The target, a metal-binding protein from Acetobacteraceae: MNDLPARTPEESQVERPALHICVTCLRPDPDGVPLGRTLYETLCDRADAGHVILQPVLCLAACGSGCTATISMPGKWAWLLGHLDPAKADDLLTYAGLYAASKTGAVMPSKRPSSLNDMILGRFPALLPTSQEPT

The starting design, an 82-residue minibinder: SLSGKEKRRLLAELVVREMRREFPEISEQDAPMLEELVEDIAESEDPERGIDEMRMFLTKEQLRVFKRLMRKYLRKLGLMDQ

In silico complex, binder last:
């Protein structure tokens, strides 16, 4: 495991969403690669360096609704995502951009790619609320 | 006059305040998210579609009241025909 250098400087890299992708979800063949691993690798091949932070994770406890992932940013709602598969990689990256642009992290279904209609499994409040202005 | 942006902000504050009054389970943590979504709906080309999509966040009964409040205040603030 390496600490990678900082991402490219001029595009939103300070405020990038983190996608944690379950790499153990859905193994259609016992000898095959889990679909979540394929999704993660596809995202790594497609993601612009300044767009998202991609991290593999072990099981998110929602395999029945796999493949699964989470999306989060400081100060925003976090979301547990499901019903993903490798063919949705580009749409997921589009969604991640919309998520990052939202102040609270909520994105209306009509604003995101229709392939992701069923992806929301749950949501979690930000660990800390949006900071209050002093005074 | 209020600008369009100021009207959308007021709409969001009014609708979410009334929703929280009627449904106390809608928390203080939910309020900023719901206000942002209301502003987005009011800015959209098809507010009725966005109103219906709130089923993603709201129970059936909450959605019924939400639709009523949205239509009421969209008309009252001049953000919707009729």
């Amino acid at each position: 495991m390496n600490d990678l250098p900082a991402r490219t400087p001029e595009e939103s890299q300070v405020e990038r969403p983190a996608l944690h992708i379950c790499v153990t979800c859905l193994r259609p063949d016992p000898d095959g690669v889990p679909l979540g691993r394929t999704l993660y690798e596809t995202l790594c091949d497609r993601a612009d360096a300044g767009h998202v932070i991609l991290q593999p994770v072990l099981c998110l406890a929602a395999c029945g609704s796999g493949c699964t992932a989470t999306i989060s940013m400081p100060g925003k709602w976090a979301w547990l995502l499901g019903h993903l598969d490798p063919a949705k990689a580009d749409d997921l990256l589009t969604y991640a951009g919309l998520y990052a642009a939202s102040k609270t992290g909520a994105v209306m279904p009509s604003k995101r790619p229709s392939s992701l209609n069923d992806m929301i499994l749950g949501r979690f409040p930000a660990l800390l609320p949006t900071s209050q202005e002093p005074t | 006059s209020l600008s369009g942006k100021e009207k959308r902000r007021l709409l969001a504050e009014l609708v979410v305040r009334e929703m929280r009054r009627e449904f106390p389970e809608i928390s203080e943590q939910d309020a900023p998210m719901l206000e942002e979504l209301v502003e987005d709906i009011a800015e959209s080309e098809d507010p009725e579609r966005g109103i219906d999509e709130m089923r993603m966040f709201l129970t059936k009964e909450q959605l019924r009241v939400f639709k009523r409040l949205m239509r009421k205040y969209l008309r009252k603030l001049g953000l919707m025909d009729q």

The site comprised the target's S102 to K111 stretch, together with W77, W79, R123 and P125. The binder met it mainly through its second and third helices. All structures and binding effects described here came from computational prediction, and none was measured in a laboratory. Each mutant was built on and compared with the best design so far, called the template.

The first mutation, I41M, replaced a helix 2 isoleucine that rested against target M108. Predicted binding was essentially unchanged, and the template stayed. The methionine only grazed M108, suggesting that a snug fit here was not critical.

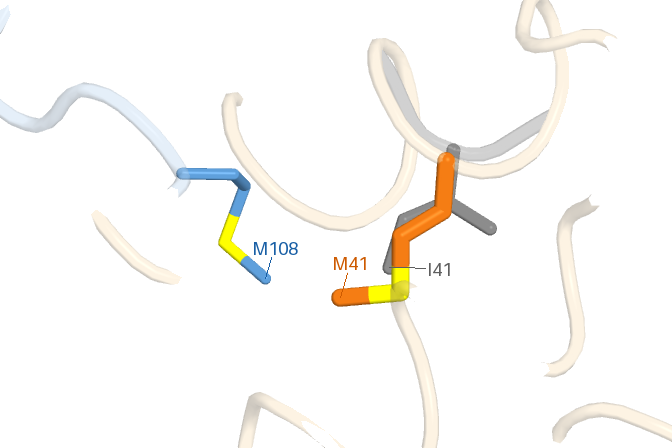
I41M beside target M108, with the old side chain in gray, the new one in orange and the target in blue. In every panel, a dashed line is a polar contact in that particular model; only those that persist from model to model count as bonds in the text.

In helix 3, E53I replaced a glutamate that touched target M108, P109 and S110, hydrogen bonding to the serine's backbone and side chain. The mutant underperformed severely in silico. It could not be placed reliably on the target, plausibly because an isoleucine side chain cannot accept those hydrogen bonds.

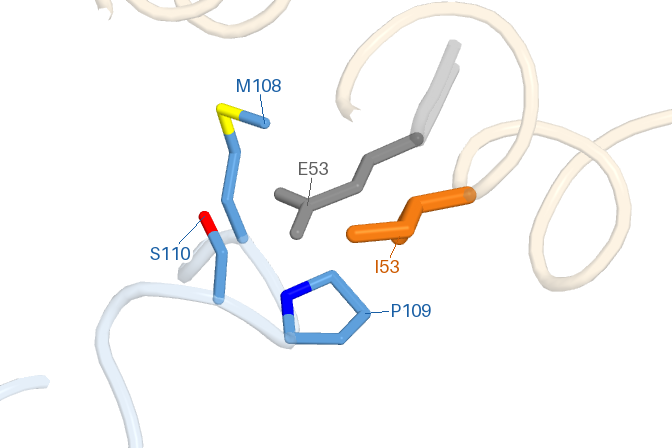
E53I with target M108, P109 and S110.

Next came Q29M, at a loop residue lying against target P125, and P32R, at a proline that skimmed target T104. The pair performed on a par with the template in silico and was dropped. M29 reached target K76, W77 and A126 as well as P125, but the broader contact brought no evident net benefit.

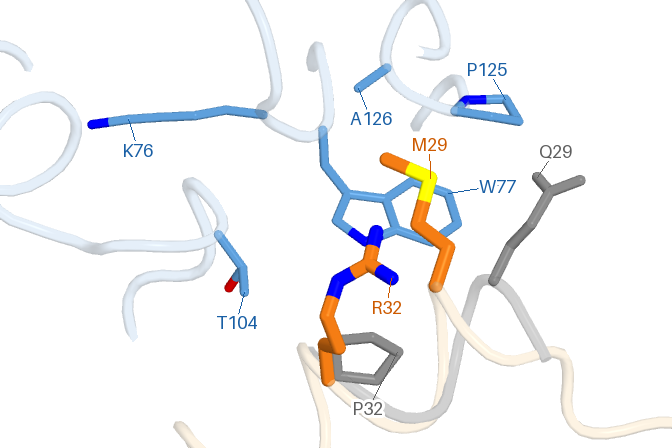
Q29M and P32R with target K76, W77, T104, P125 and A126.

M56E put an acid in helix 3, where methionine had leaned on target P109. It was predicted to improve binding and entered the template. E56 formed a salt bridge with target R112 and lay against I120. Glutamate probably suited this spot because its carboxylate could pair with the arginine while its methylene groups kept some nonpolar contact.

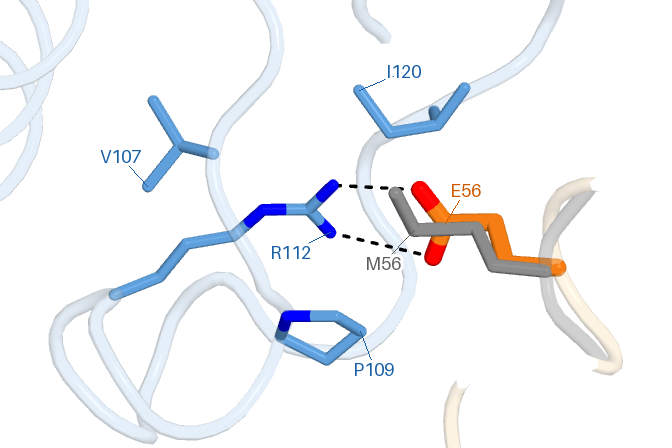
M56E among target V107, P109, R112 and I120.

D30E lengthened an aspartate that, in this template, only brushed target W77, while D81P altered a residue with no persistent target contact. This mutant outperformed the template in silico, and both mutations were carried forward. E30 settled against W77 and formed a salt bridge with target R123, whereas P81 stayed out of the interface. Glutamate's extra reach is a plausible explanation, although neither mutation was tested alone.

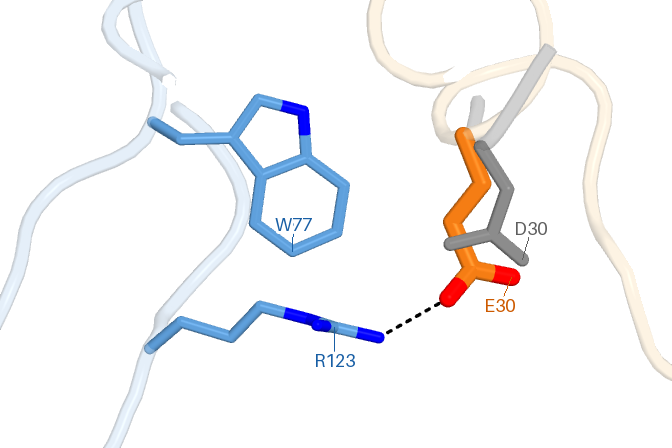
D30E with target W77 and R123.

The next mutant combined D40Y, at an aspartate salt-bridged to target K111, with R49D, at an arginine touching target S110. Predicted binding held about level, and neither was kept. Y40 lay against target M108 and K111, while D49 had no lasting partner. New packing may have offset the losses, or the original contacts may have contributed little.

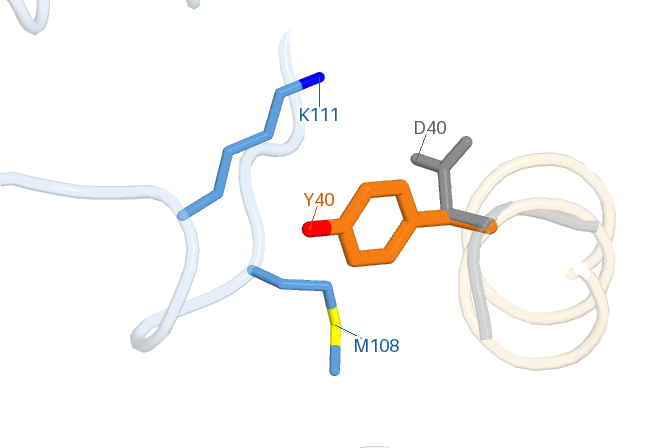
D40Y beside target M108 and K111.

E36W changed a helix 2 glutamate that hydrogen bonded to target S102 and T104 and to the backbone of K103 and T104. It was predicted to impair binding greatly. Tryptophan merely rested on T104. A loop offering hydroxyls and backbone amides can cradle a carboxylate, and a bulky indole probably could not take its place.

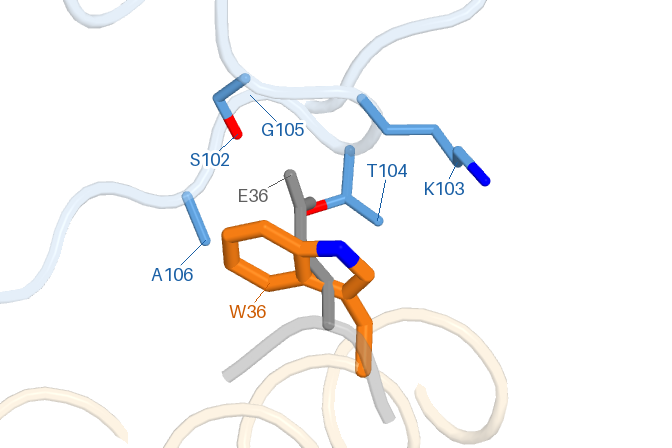
E36W at the target loop from S102 to A106.

L11A in helix 1 and L34I in helix 2 changed leucines that had no regular contact with the target. Together they outperformed the template in silico, and both were retained. Neither new residue joined the interface, although binder Q29 gained a hydrogen bond to the backbone of target A126. The binder's own packing may have shifted, but the contacts did not clearly explain the result.

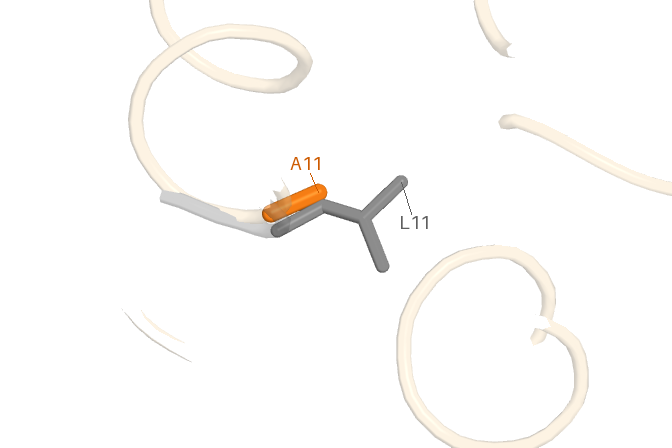
L11A, with no target residue near enough to be drawn.

I41L, at the contact with target M108, was paired with E56R, which reversed the charge of the residue touching target R112 and I120. The mutant underperformed by a wide margin in silico. L41 still met M108. R56 hydrogen bonded to the backbone of target N117 but brought a positive charge close to R112. Repulsion was the likeliest cause, though I41L and contacts lost by binder Q29 and R49 could have contributed.

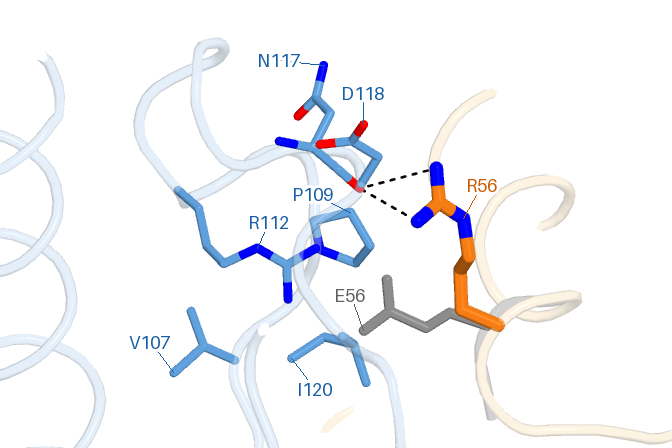
E56R among target V107, P109, R112, N117, D118 and I120.

E36R replaced the glutamate bonded to the target's S102 to T104 loop, and M54F replaced a methionine lying on target M108. Together they were predicted to impair binding sharply. R36 touched K103 and T104 without the hydrogen bonds, F54 hardly reached M108, and binder M33 lost contact with target W79 and A106. As with E36W, the missing carboxylate offered an explanation, but the effect of M54F could not be separated.

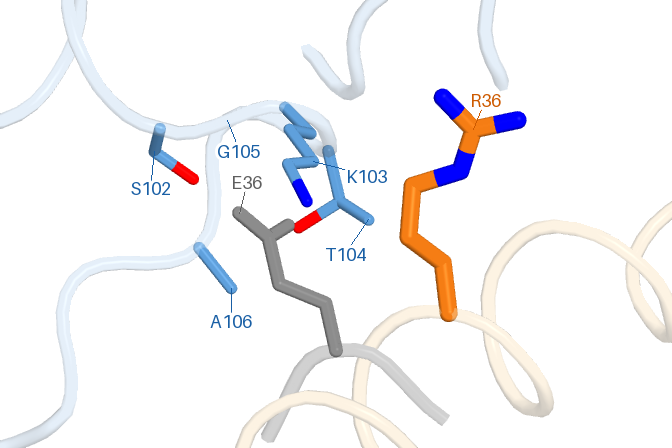
E36R at the target loop from S102 to A106.

E36Q turned the same loop-binding acid into an amide, while E53F put a ring in place of the glutamate bonded to target S110. In silico, this mutant underperformed badly, and no dependable binding arrangement emerged. That fitted the earlier losses at both positions, without showing whether glutamine alone would have been tolerated.

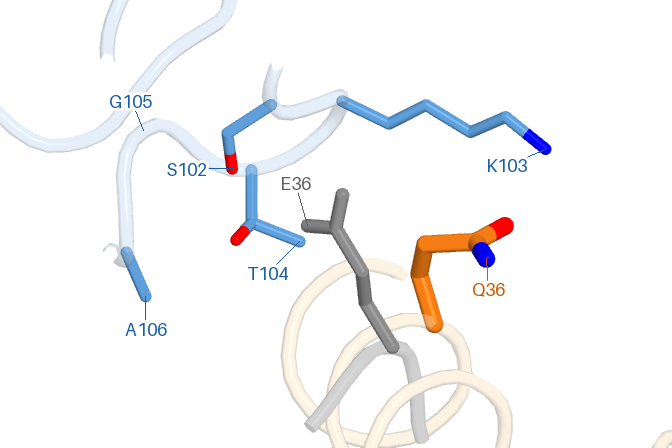
E36Q with target S102, K103, T104, G105 and A106.

E30Y and E56Q exchanged the acids paired with target R123 and R112, respectively, for neutral residues. The combination was predicted to impair binding substantially. Y30 still lay against target W77, and Q56 touched target P109 and hydrogen bonded to R112 and, through its backbone, R123. Both salt bridges were gone, however, as were hydrogen bonds from binder Q29. Neutral contacts apparently could not replace charge pairing at one or both arginines.

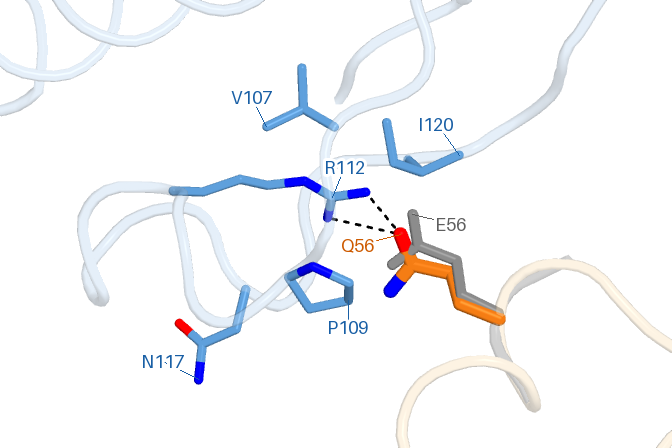
E56Q among target V107, P109, R112, N117 and I120.

D40E extended the acid paired with target K111. With it, F57Y added a hydroxyl to a residue whose ring met target W79 and whose backbone bonded to target R123. The mutant underperformed in silico. Those contacts all survived, and Y57 added a hydrogen bond to the backbone of target V107, while binder Q29 lost its bond to target A126. The contacts gave no clear cause, a reminder that a new hydrogen bond does not guarantee a gain.

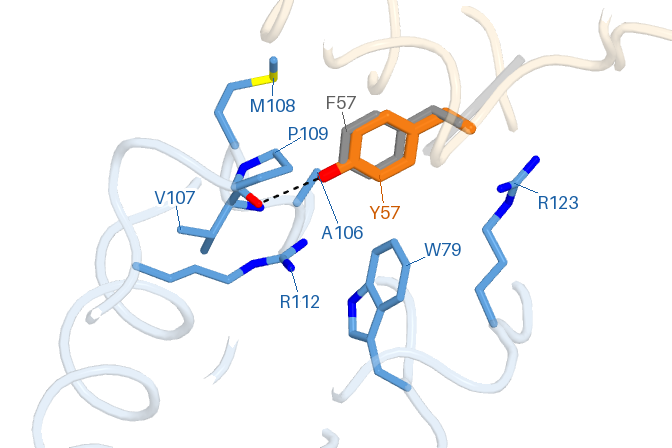
F57Y with target W79, A106 to P109, R112 and R123.

K76M changed a lysine in the binder's fourth helix that had no stable target contact. Predicted binding was much the same, so the template was kept. The methionine also stayed clear of the target, which probably explained the indifference. Binder Q29 again lost its bond to target A126, suggesting that this bond was dispensable.

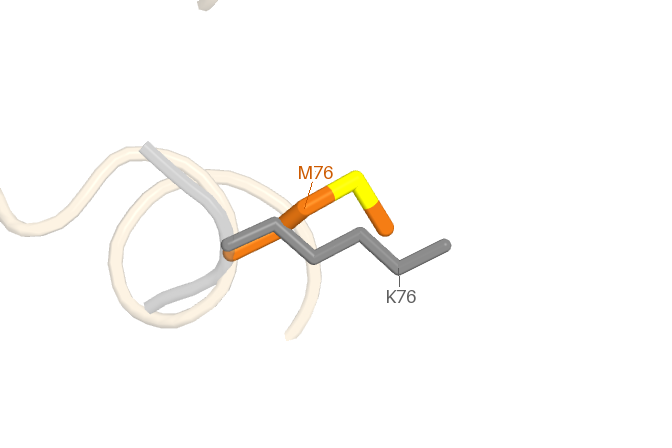
Binder mutation K76M, with no target residue close enough to show.

M33W enlarged a residue nestled among target W77, W79, T104 and A106, and F57E replaced the ring on W79 with an acid. This pair was predicted to impair binding severely. W33 kept those neighbors and added target R123, while E57 left W79 and formed a salt bridge with target R112. Lost aromatic packing, crowding by the tryptophan, or both may have outweighed the new charge pair.

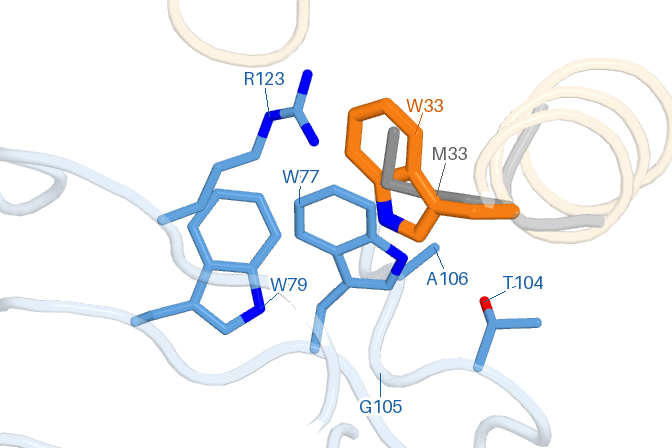
M33W among target W77, W79, T104 to A106 and R123.

E36W was also combined with E56I, changing both the glutamate bonded to the target's S102 to T104 loop and the one paired with target R112. The mutant underperformed heavily in silico. Its placement was too uncertain to read contacts from, but losing both carboxylates presumably removed two anchors at once.

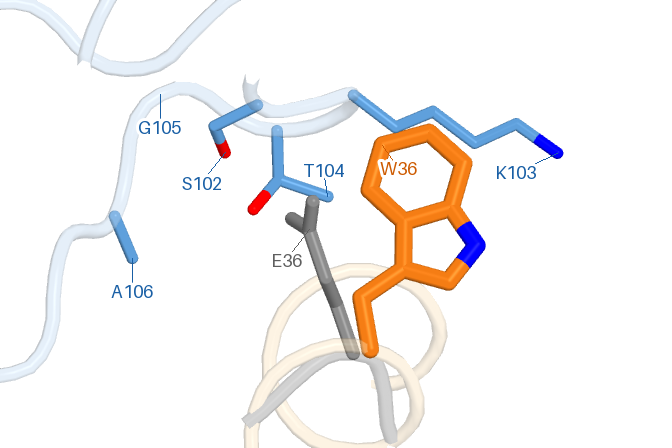
E36W with target S102 to A106, the mutant overlaid on the template's pose.

The best design carried L11A, D30E, L34I, M56E and D81P. It far outperformed the starting design in silico, and its interface was predicted with confidence.

Its sequence: SLSGKEKRRLAAELVVREMRREFPEISEQEAPMIEELVEDIAESEDPERGIDEMREFLTKEQLRVFKRLMRKYLRKLGLMPQ

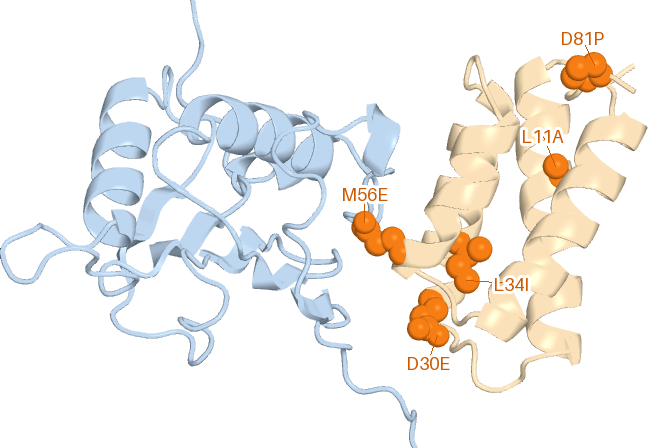
The final complex, with the target in pale blue, the binder in pale orange and side chains that differ from the start as orange spheres.

For this target, the predictions favored well-placed glutamates around a nonpolar center. Binder E36 hydrogen bonded to the target's S102 to T104 loop and binder E53 to target S110, and every mutant lacking either fared far worse. Binder E56, facing target R112, was the one gain traced to a single mutation. Binder E30, facing target R123, also appeared favorable, though only paired mutations supported it.

In the center, the favored design kept binder M33 and F57 against the target's tryptophan patch, and binder L37, I41 and M54 around target M108. Binder positions 29, 32, 40, 41 and 49 each tolerated at least one substitution. The predictions argued against bulky or nonpolar replacements at 36 and 53. With less certainty, because the mutations came in pairs, they also argued against a positive charge at 56, neutralizing 30 and 56 together, enlarging M33 and making F57 more polar.